# Fitting a helical minibinder to phosphoribosyl-ATP pyrophosphatase

A lone glycine sat in the middle of the site, a gap in a helical face otherwise covered with side chains. The target was phosphoribosyl-ATP pyrophosphatase from Caulobacter sp., an enzyme of histidine biosynthesis, and the binder was a 64-residue design with two helices.

Target sequence: MSKLFEVLERLAATIETRKGGDPTSSYTAKLLNDPALAAKKLGEEAVETVIAAVAQGPDALASESADLLYHWLVLVAASDVSLDAVADKLAAREGTSGLAEKAARPS

Starting binder: SKLEDLKRIKAAFNEMFDEMEAAIKAESENGGKKEKALKLLAELRESANRKFDKAIAKLEPEEQ

Predicted complex (target, then binder):
């Protein structure tokens, strides 16, 4: 398992422990109590990630990617969407992607 | 160039925001959900454009 996936697993567990916490006690607790704010922050980090990729550089992109992944984890947790549910969607897409790739080959 | 690419991407994001706004306005649901979604979208659009404009300004030559 890659370093990233191990860190994400631990981070997701930490975020889960913050559910029901005092919104004034931590930024994570604030977002968990306001899914609309969490959604807005994710959109903003997506814009920052695009800017880093196009106009900045690899270090900036890595930094913004970390922020993006964090806010995504918070949003799904605040919305009570499990990571397994997301994984099921991705796995289903792997089958569709294979069919799309085959259809694109010229005869 | 980075500057031209960033301007093109800003325009694409604003086109996306226009499409999202139209989609939300086309929904038949009432009870405040439509209004809250439009408010959230407007706030995101403003924030995104501020970020794009800041990045663009950093790449533009200063006029003499």
């Amino acid at each position: 398992m890659s370093k990233l996936f191990e860190v994400l697993e631990r981070l997701a567990a930490t975020i889960e422990t913050r559910k029901g916490g005092d919104p004034t006690s931590s930024y994570t607790a604030k977002l968990l109590n306001d899914p609309a704010l969490a959604a807005k922050k994710l959109g903003e980090e997506a814009v920052e990630t695009v800017i880093a990729a196009v106009a900045q550089g690899p270090d900036a992109l890595a930094s913004e990617s970390a922020d993006l992944l964090y806010h995504w984890l918070v949003l799904v947790a605040a919305s009570d969407v499990s990571l397994d549910a997301v994984a099921d969607k991705l796995a289903a897409r792997e089958g569709t992607s294979g069919l799309a790739e085959k259809a694109a080959r010229p005869s | 160039s980075k500057l031209e690419d960033l301007k093109r991407i800003k325009a694409a994001f604003n086109e996306m925001f226009d499409e999202m706004e139209a989609a939300i306005k086309a929904e038949s649901e009432n009870g405040g959900k439509k209004e809250k979604a439009l408010k959230l979208l407007a706030e995101l659009r403003e924030s995104a454009n501020r970020k794009f404009d800041k990045a663009i300004a950093k790449l533009e030559p200063e006029e003499q």

That glycine, target Gly43, had the charged Lys40, Glu44 and Glu48 nearby. Asp34, Ala36 and Leu37 lay toward one end of the site, and Val47, Val50, Ile51, Val54 and Ala55 toward the other.

All structures and binding effects here were computed, so they are plausible guesses and not measurements. Each trial was built on, and compared with, the best design so far, called the baseline. Mutations always refer to the binder.

## Trial 1: p.Met16Ile

Met16, in the binder's first helix, had no assignable contacts, because the starting design could not be placed reliably on the target. Changing it to the β-branched isoleucine was predicted to be neutral. The placement remained uncertain, leaving no interface to interpret, and methionine stayed.

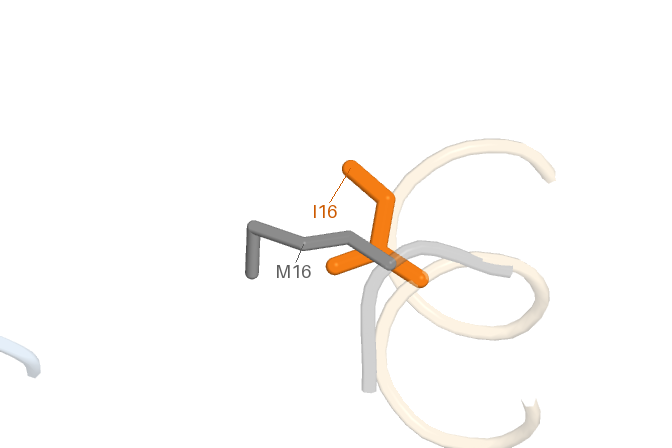
The p.Met16Ile site, with the old side chain in gray and the new in orange; target residues, blue in these close-ups, were too distant to draw here. Here and below, any dashes link polar atoms that lie close in one sampled model; the text counts only contacts that most of the models share.

## Trial 2: p.Glu43Trp + p.Ser47Trp

Binder Glu43 and Ser47, a turn apart on the second helix and likewise without defined partners, both became tryptophan. The pair was predicted to be deleterious and was dropped. There was still no dependable binding mode. Two large rings may have been hard to accommodate, but neither could be singled out.

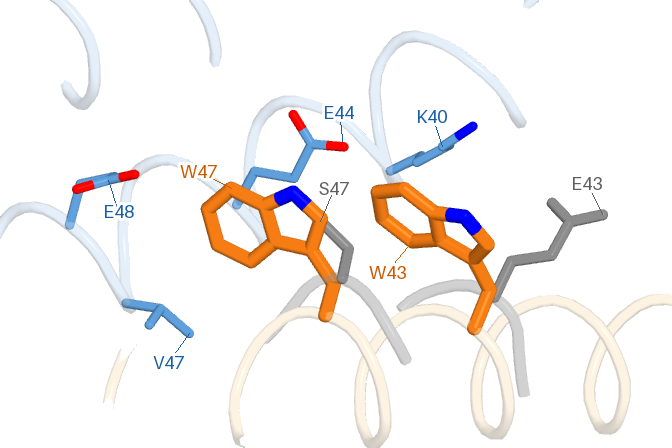
The p.Glu43Trp + p.Ser47Trp pair, with target Lys40, Glu44, Val47 and Glu48.

## Trial 3: p.Asp5Leu + p.Ala37Asp

This trial removed a carboxylate from the first helix and added one to the second, at positions whose contacts were still unknown. Together the mutations were predicted to be beneficial, and both entered the baseline.

The binder now took up a defined position, with Leu5 against target Val54 and Asp37 just grazing target Ala36. Leucine is a more natural neighbor for valine than aspartate, which is costly to strip of water. That could explain part of the gain, although the trial did not separate the two mutations.

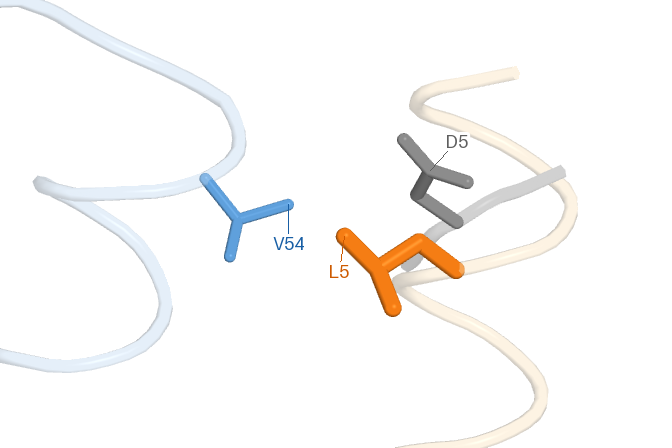
The p.Asp5Leu mutation beside target Val54.

## Trial 4: p.Lys51Thr

Binder Lys51 lay across target Val47 and Glu48 and formed a salt bridge with the latter. Threonine in its place was predicted to be deleterious, so lysine was retained. The variant no longer docked convincingly. Lysine offers a hydrocarbon stem for the valine and a charged tip for the glutamate, and the short, neutral threonine probably replaced neither.

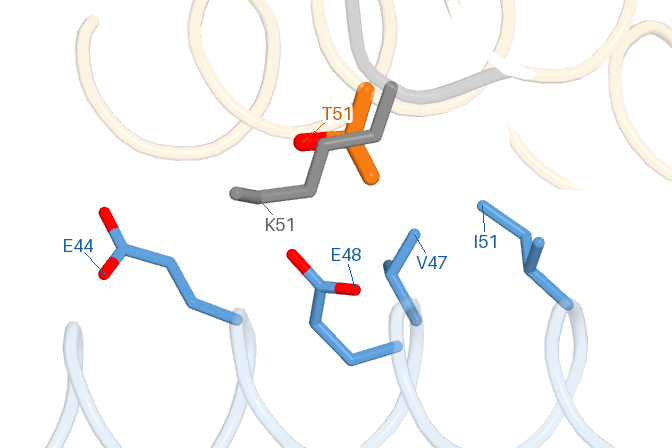
The p.Lys51Thr mutation among target Glu44, Val47, Glu48 and Ile51.

## Trial 5: p.Ile9Asp + p.Glu43Asp

Aspartate replaced both binder Ile9, which rested on target Val50, and binder Glu43, which lay against target Lys40 in a salt bridge. The combination was predicted to be slightly deleterious and was not kept.

Each aspartate still touched the same partner, but the bridge to Lys40 was gone, as were the bridge from binder Lys36 to target Asp34 and the contact of binder Ala48 with target Val47. Binder Lys2 and Leu6 settled against target Ala55, and Leu6 also against Ile51. These gains may have cushioned the lost bridges and the cost of a charge beside valine.

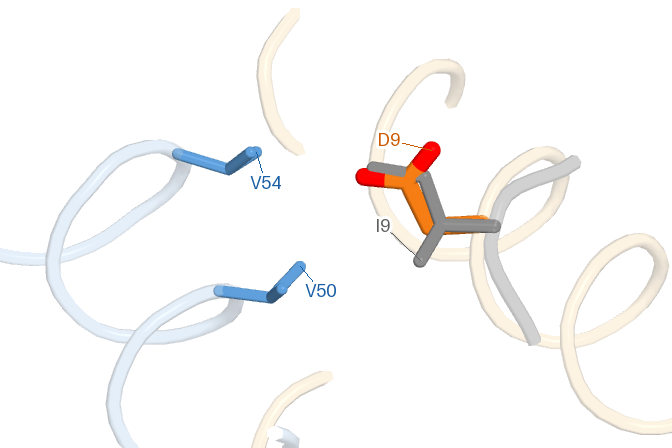
The p.Ile9Asp mutation, with target Val50 and Val54.

## Trial 6: p.Ile24Leu

Ile24, on the binder's first helix, made no persistent contact with the target. Its isomer leucine was predicted to be neutral, and the baseline stood. Leu24 also stayed off the interface, as one would expect of so conservative a swap. Contacts appeared from binder Leu44 to target Lys40 and from binder Lys51 to target Glu44, without evident advantage.

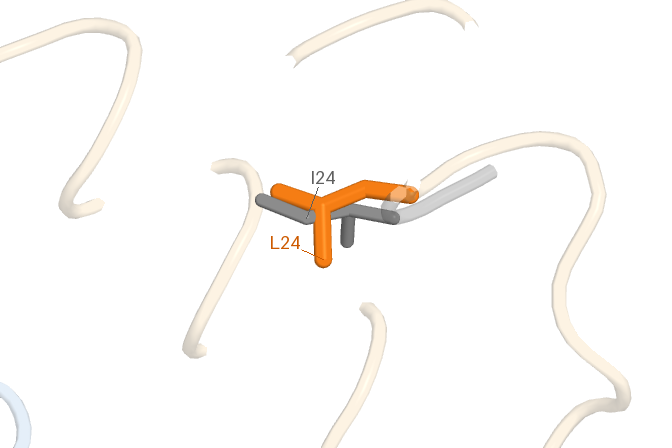
The p.Ile24Leu site, with no target residue near enough to draw.

## Trial 7: p.Ala42Lys + p.Ala48Val

Two alanines of the binder's second helix were enlarged: Ala42, which had no regular target partner, and Ala48, which sat against target Val47. The result was predicted to be deleterious, and both alanines stayed.

Lys42 found no partner, while Val48 still met Val47. Binder Lys51 gained target Glu44, but binder Phe13, Lys36 and Leu44 lost their interactions with target Val50, Asp34 and Glu44, respectively. The extra methyl groups of valine may have wedged the surfaces apart, though an effect of Lys42 could not be excluded.

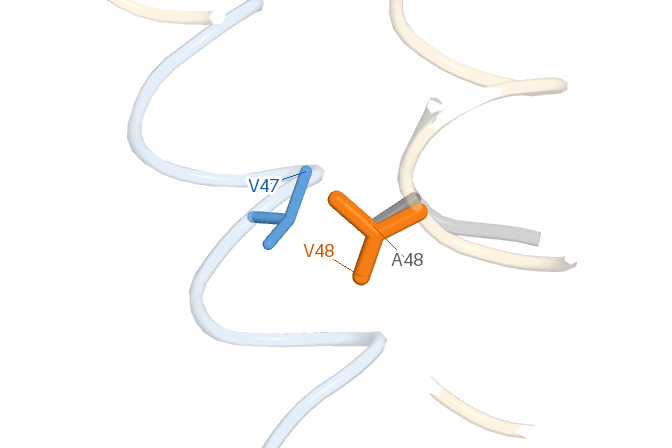
The p.Ala48Val mutation facing target Val47.

## Trial 8: p.Ala48Tyr

Binder Ala48, the small neighbor of target Val47, was next changed alone to tyrosine. This was predicted to be strongly deleterious and was discarded. No trustworthy arrangement of the complex remained. Taken with the valine variant, the result suggested that the helices approached closely here, with room for little more than a methyl group.

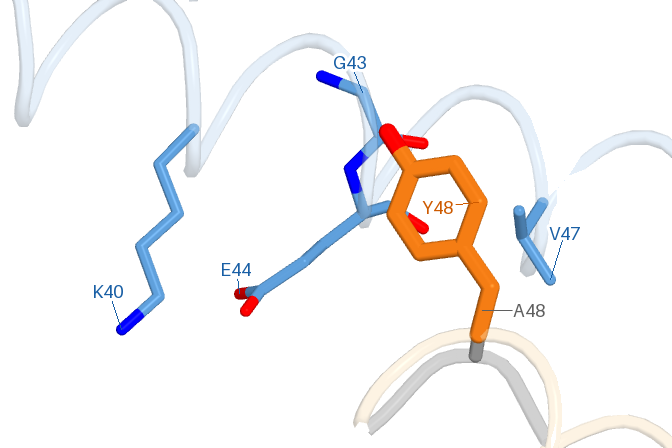
The p.Ala48Tyr mutation, with target Lys40, Gly43, Glu44 and Val47.

## Trial 9: p.Leu6Val

Binder Leu6 only brushed target Ile51 and Ala55. Shortening it to valine was predicted to be deleterious, and leucine was kept.

Val6 made glancing contact with target Val54 and Ala55. Binder Lys2 and Lys51 picked up target Ala55 and Glu44, respectively, but binder Leu5 came off Val54 and the Lys36 bridge to target Asp34 broke. Valine's shorter reach and lower helix propensity may have unsettled the start of the first helix.

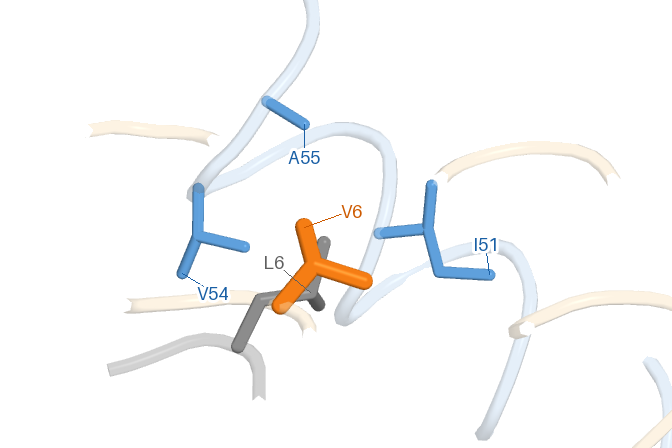
The p.Leu6Val mutation near target Ile51, Val54 and Ala55.

## Trial 10: p.Glu19Arg

The charge was reversed at binder Glu19, a first-helix residue with no lasting target contact. Arginine was predicted to be deleterious and was not adopted. It did not engage the target either. Binder Lys51 gained target Glu44 while Leu44 lost it, and binder Lys36 and Leu40 lost their hold on target Asp34 and Ala36. No local contact explained this; altered electrostatics within the binder was one possibility.

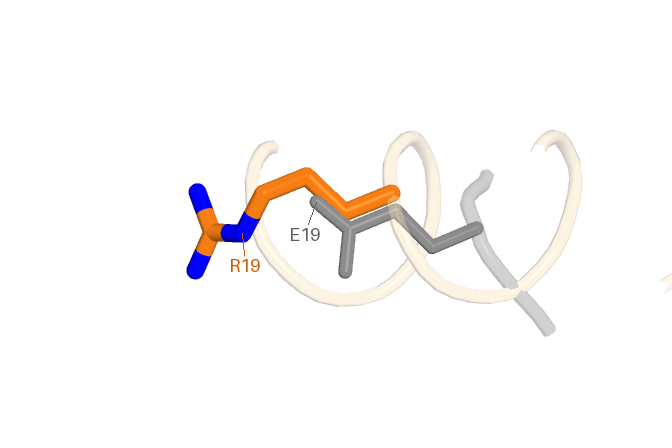
The p.Glu19Arg site, with no target residue in drawing range.

## Trial 11: p.Lys2Phe

Near the binder's amino terminus, Lys2 skimmed target Val54. Phenylalanine here was predicted to be neutral, leaving the baseline unchanged. The ring touched Val54 just as lightly, so the position probably lay too far out on the rim to bury useful hydrophobic surface.

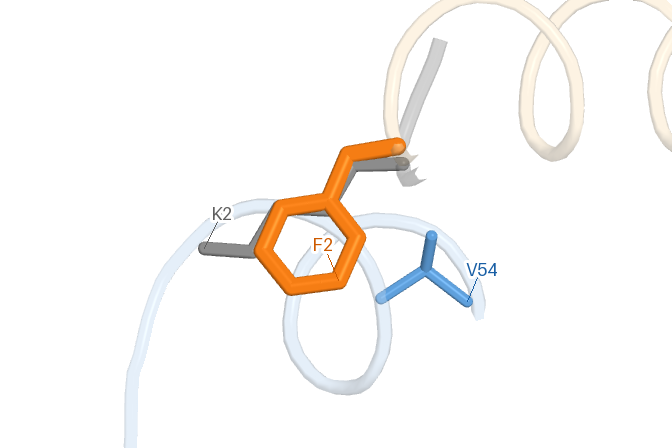
The p.Lys2Phe mutation next to target Val54.

## Trial 12: p.Asp37Val

Binder Asp37, in marginal contact with target Ala36, became valine. The mutation was predicted to be strongly deleterious, and aspartate remained. The binder lost its well-defined placement, which so faint a contact could hardly explain. Since the alanine-bearing designs had also lacked one, a polar or acidic residue here may have helped organize this end of the binder.

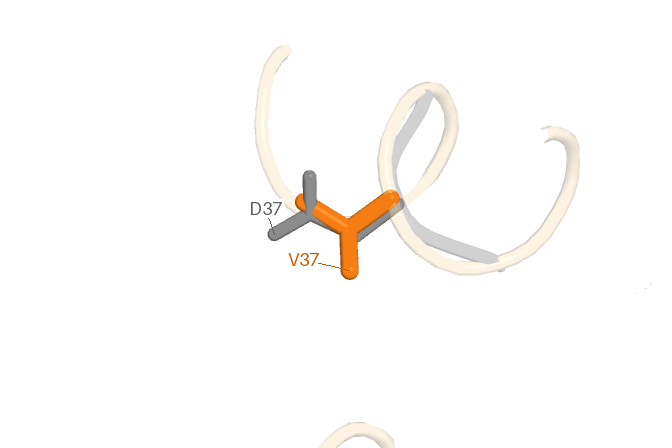
The p.Asp37Val site, with the old binder superposed on the new pose and no target residue close enough to show.

## Trial 13: p.Leu3Ser

Binder Leu3 had no consistent partner on the target. Serine was predicted to be beneficial at this position and joined the baseline. It made no steady contact either, so the interface offered no explanation. A small polar residue may simply have suited the first helical turn better than leucine did.

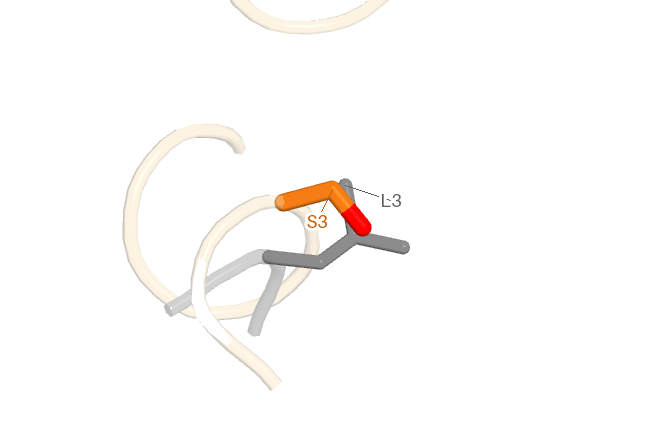
The p.Leu3Ser site, too far from the target for any of its residues to appear.

## Trial 14: p.Glu43Trp

Binder Glu43, the salt-bridge partner of target Lys40, was changed to tryptophan, this time alone. The effect was predicted to be strongly deleterious, so glutamate stayed. The complex could no longer be modelled with confidence. Tryptophan removed the charge and added bulk, whereas the shorter aspartate of trial 5 had kept the contact but missed the bridge. Glutamate apparently combined suitable charge, reach and size.

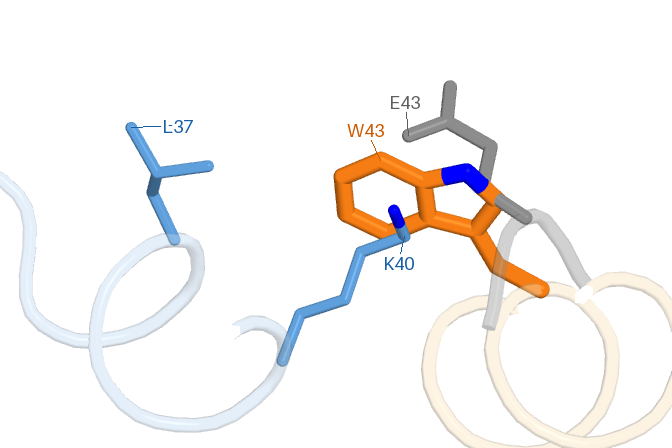
The p.Glu43Trp mutation, with target Leu37 and Lys40.

## Trial 15: p.Glu4Ala + p.Lys36Arg

Alanine replaced binder Glu4, which lay off the interface, and arginine replaced binder Lys36, which bridged to Asp34 in a target loop. This pair was predicted to be beneficial, and both were carried forward. Arg36 preserved the bridge, and Ala4 remained without a partner. The broader guanidinium group or alanine's high helix propensity could have helped, but their shares were not resolved.

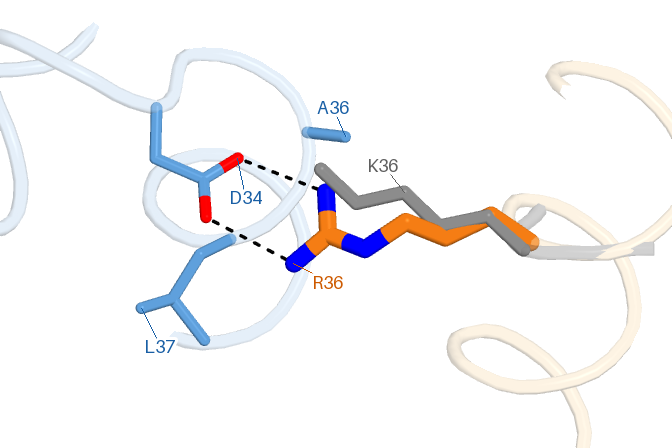
The p.Lys36Arg mutation beside target Asp34, Ala36 and Leu37.

## Trial 16: p.Arg36Tyr

Binder Arg36, ion-paired with target Asp34, was then exchanged for tyrosine. The exchange was predicted to be beneficial and gave the new baseline. Tyr36 both hydrogen-bonded to Asp34 and lay against it. A fairly rigid ring with a donor at its tip probably fitted this loop better than a flexible cation, since exposed salt bridges often contribute little.

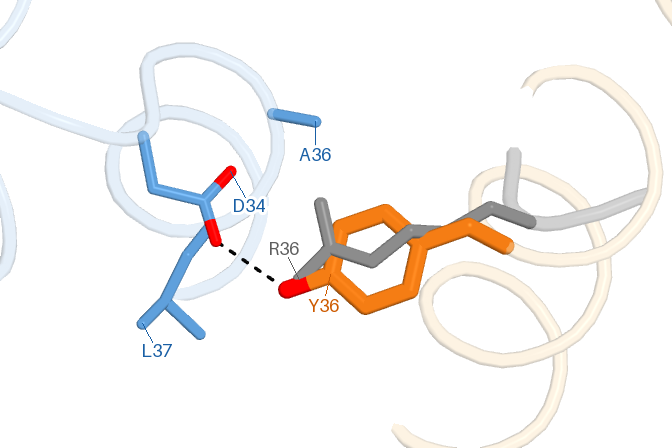
The p.Arg36Tyr mutation, with target Asp34, Ala36 and Leu37.

## Trial 17: p.Leu44Met

Binder Leu44 covered target Gly43 and Glu44. Methionine was predicted to be deleterious there and was not retained. It kept both contacts and reached target Lys40 too, but binder Ser47 lost its hydrogen bond to target Glu44, and binder Leu59 left target Ala55. The branched leucine presumably filled the hollow over the glycine more neatly, keeping the rest of the helix seated.

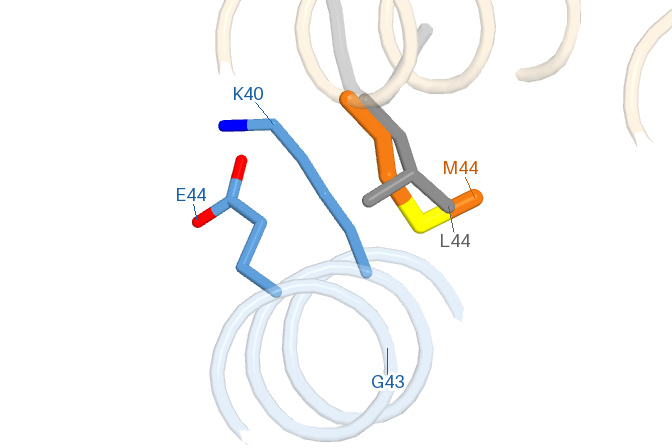
The p.Leu44Met mutation over target Lys40, Gly43 and Glu44.

## Trial 18: p.Tyr36Met + p.Leu40Trp

Binder Tyr36, the partner of target Asp34, became methionine, while binder Leu40, nestled among target Ala36, Leu37 and Lys40, became tryptophan. The double mutation was predicted to be strongly deleterious and was set aside.

Met36 held no stable contact. Trp40 kept Lys40 and hydrogen-bonded to the backbone of Ala36, but gave up leucine's other packing. Binder Leu6, Ile9 and Leu44 gained target Ala55, Val54 and Lys40, respectively, while binder Glu43, Leu44 and Ala48 lost packing against target Lys40, Glu44 and Val47. Releasing the loop and inserting a bulky indole may both have shifted the binder.

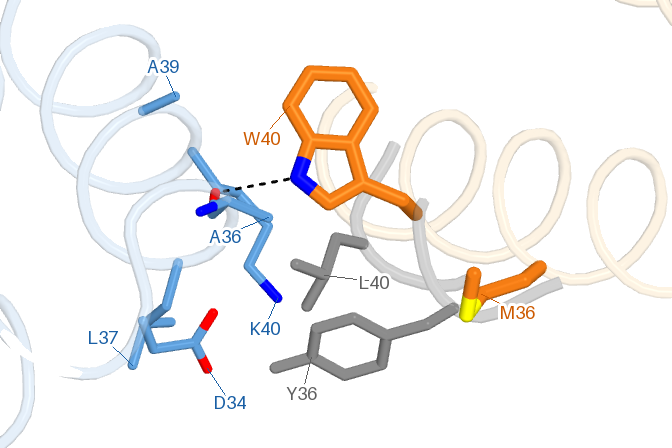
The p.Tyr36Met + p.Leu40Trp pair, with target Asp34, Ala36, Leu37, Ala39 and Lys40.

## The resulting design: p.Leu3Ser + p.Glu4Ala + p.Asp5Leu + p.Lys36Tyr + p.Ala37Asp

The variant from trial 16 ranked highest in the series. It was predicted to be far better than the start, with a confidently modelled interface.

Final binder: SKSALLKRIKAAFNEMFDEMEAAIKAESENGGKKEYDLKLLAELRESANRKFDKAIAKLEPEEQ

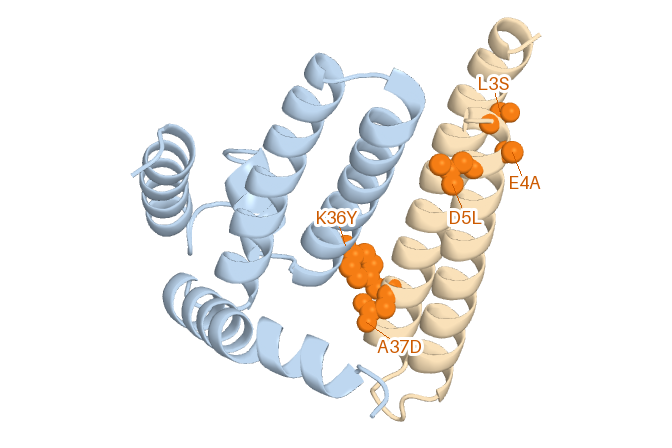
The whole final complex, with the target in pale blue, the binder in pale orange and side chains that differ from the start as orange spheres.

## What the target wanted from a binder

The predictions favored nonpolar side chains along the target's hydrophobic strip. Binder Leu5 and Leu6 covered target Val54, Ile9 met Val50, Phe13 and Phe52 converged on Val47, Phe52 also reached Ile51, and Leu59 met Ala55. The phenylalanines and Leu59 were never varied, so their roles rested on the structure alone. Along the second helix, fit seemed to matter more than size, with leucine preferred at binder position 44 over target Gly43, alanine at 48 against target Val47, and probably leucine at 40.

For the target's charges, the favored partners had both reach and matching chemistry: binder Tyr36 for target Asp34, Glu43 for Lys40 and Lys51 for Glu48, with binder Ser47 adding a hydrogen bond to target Glu44. The predictions also preferred serine at binder position 3 and aspartate at 37, despite little or no contact. They argued against large aromatics at binder positions 43 and 48, and possibly 40 and 47, as well as against shortening Leu6 or Lys51 or reversing the charge of Glu19.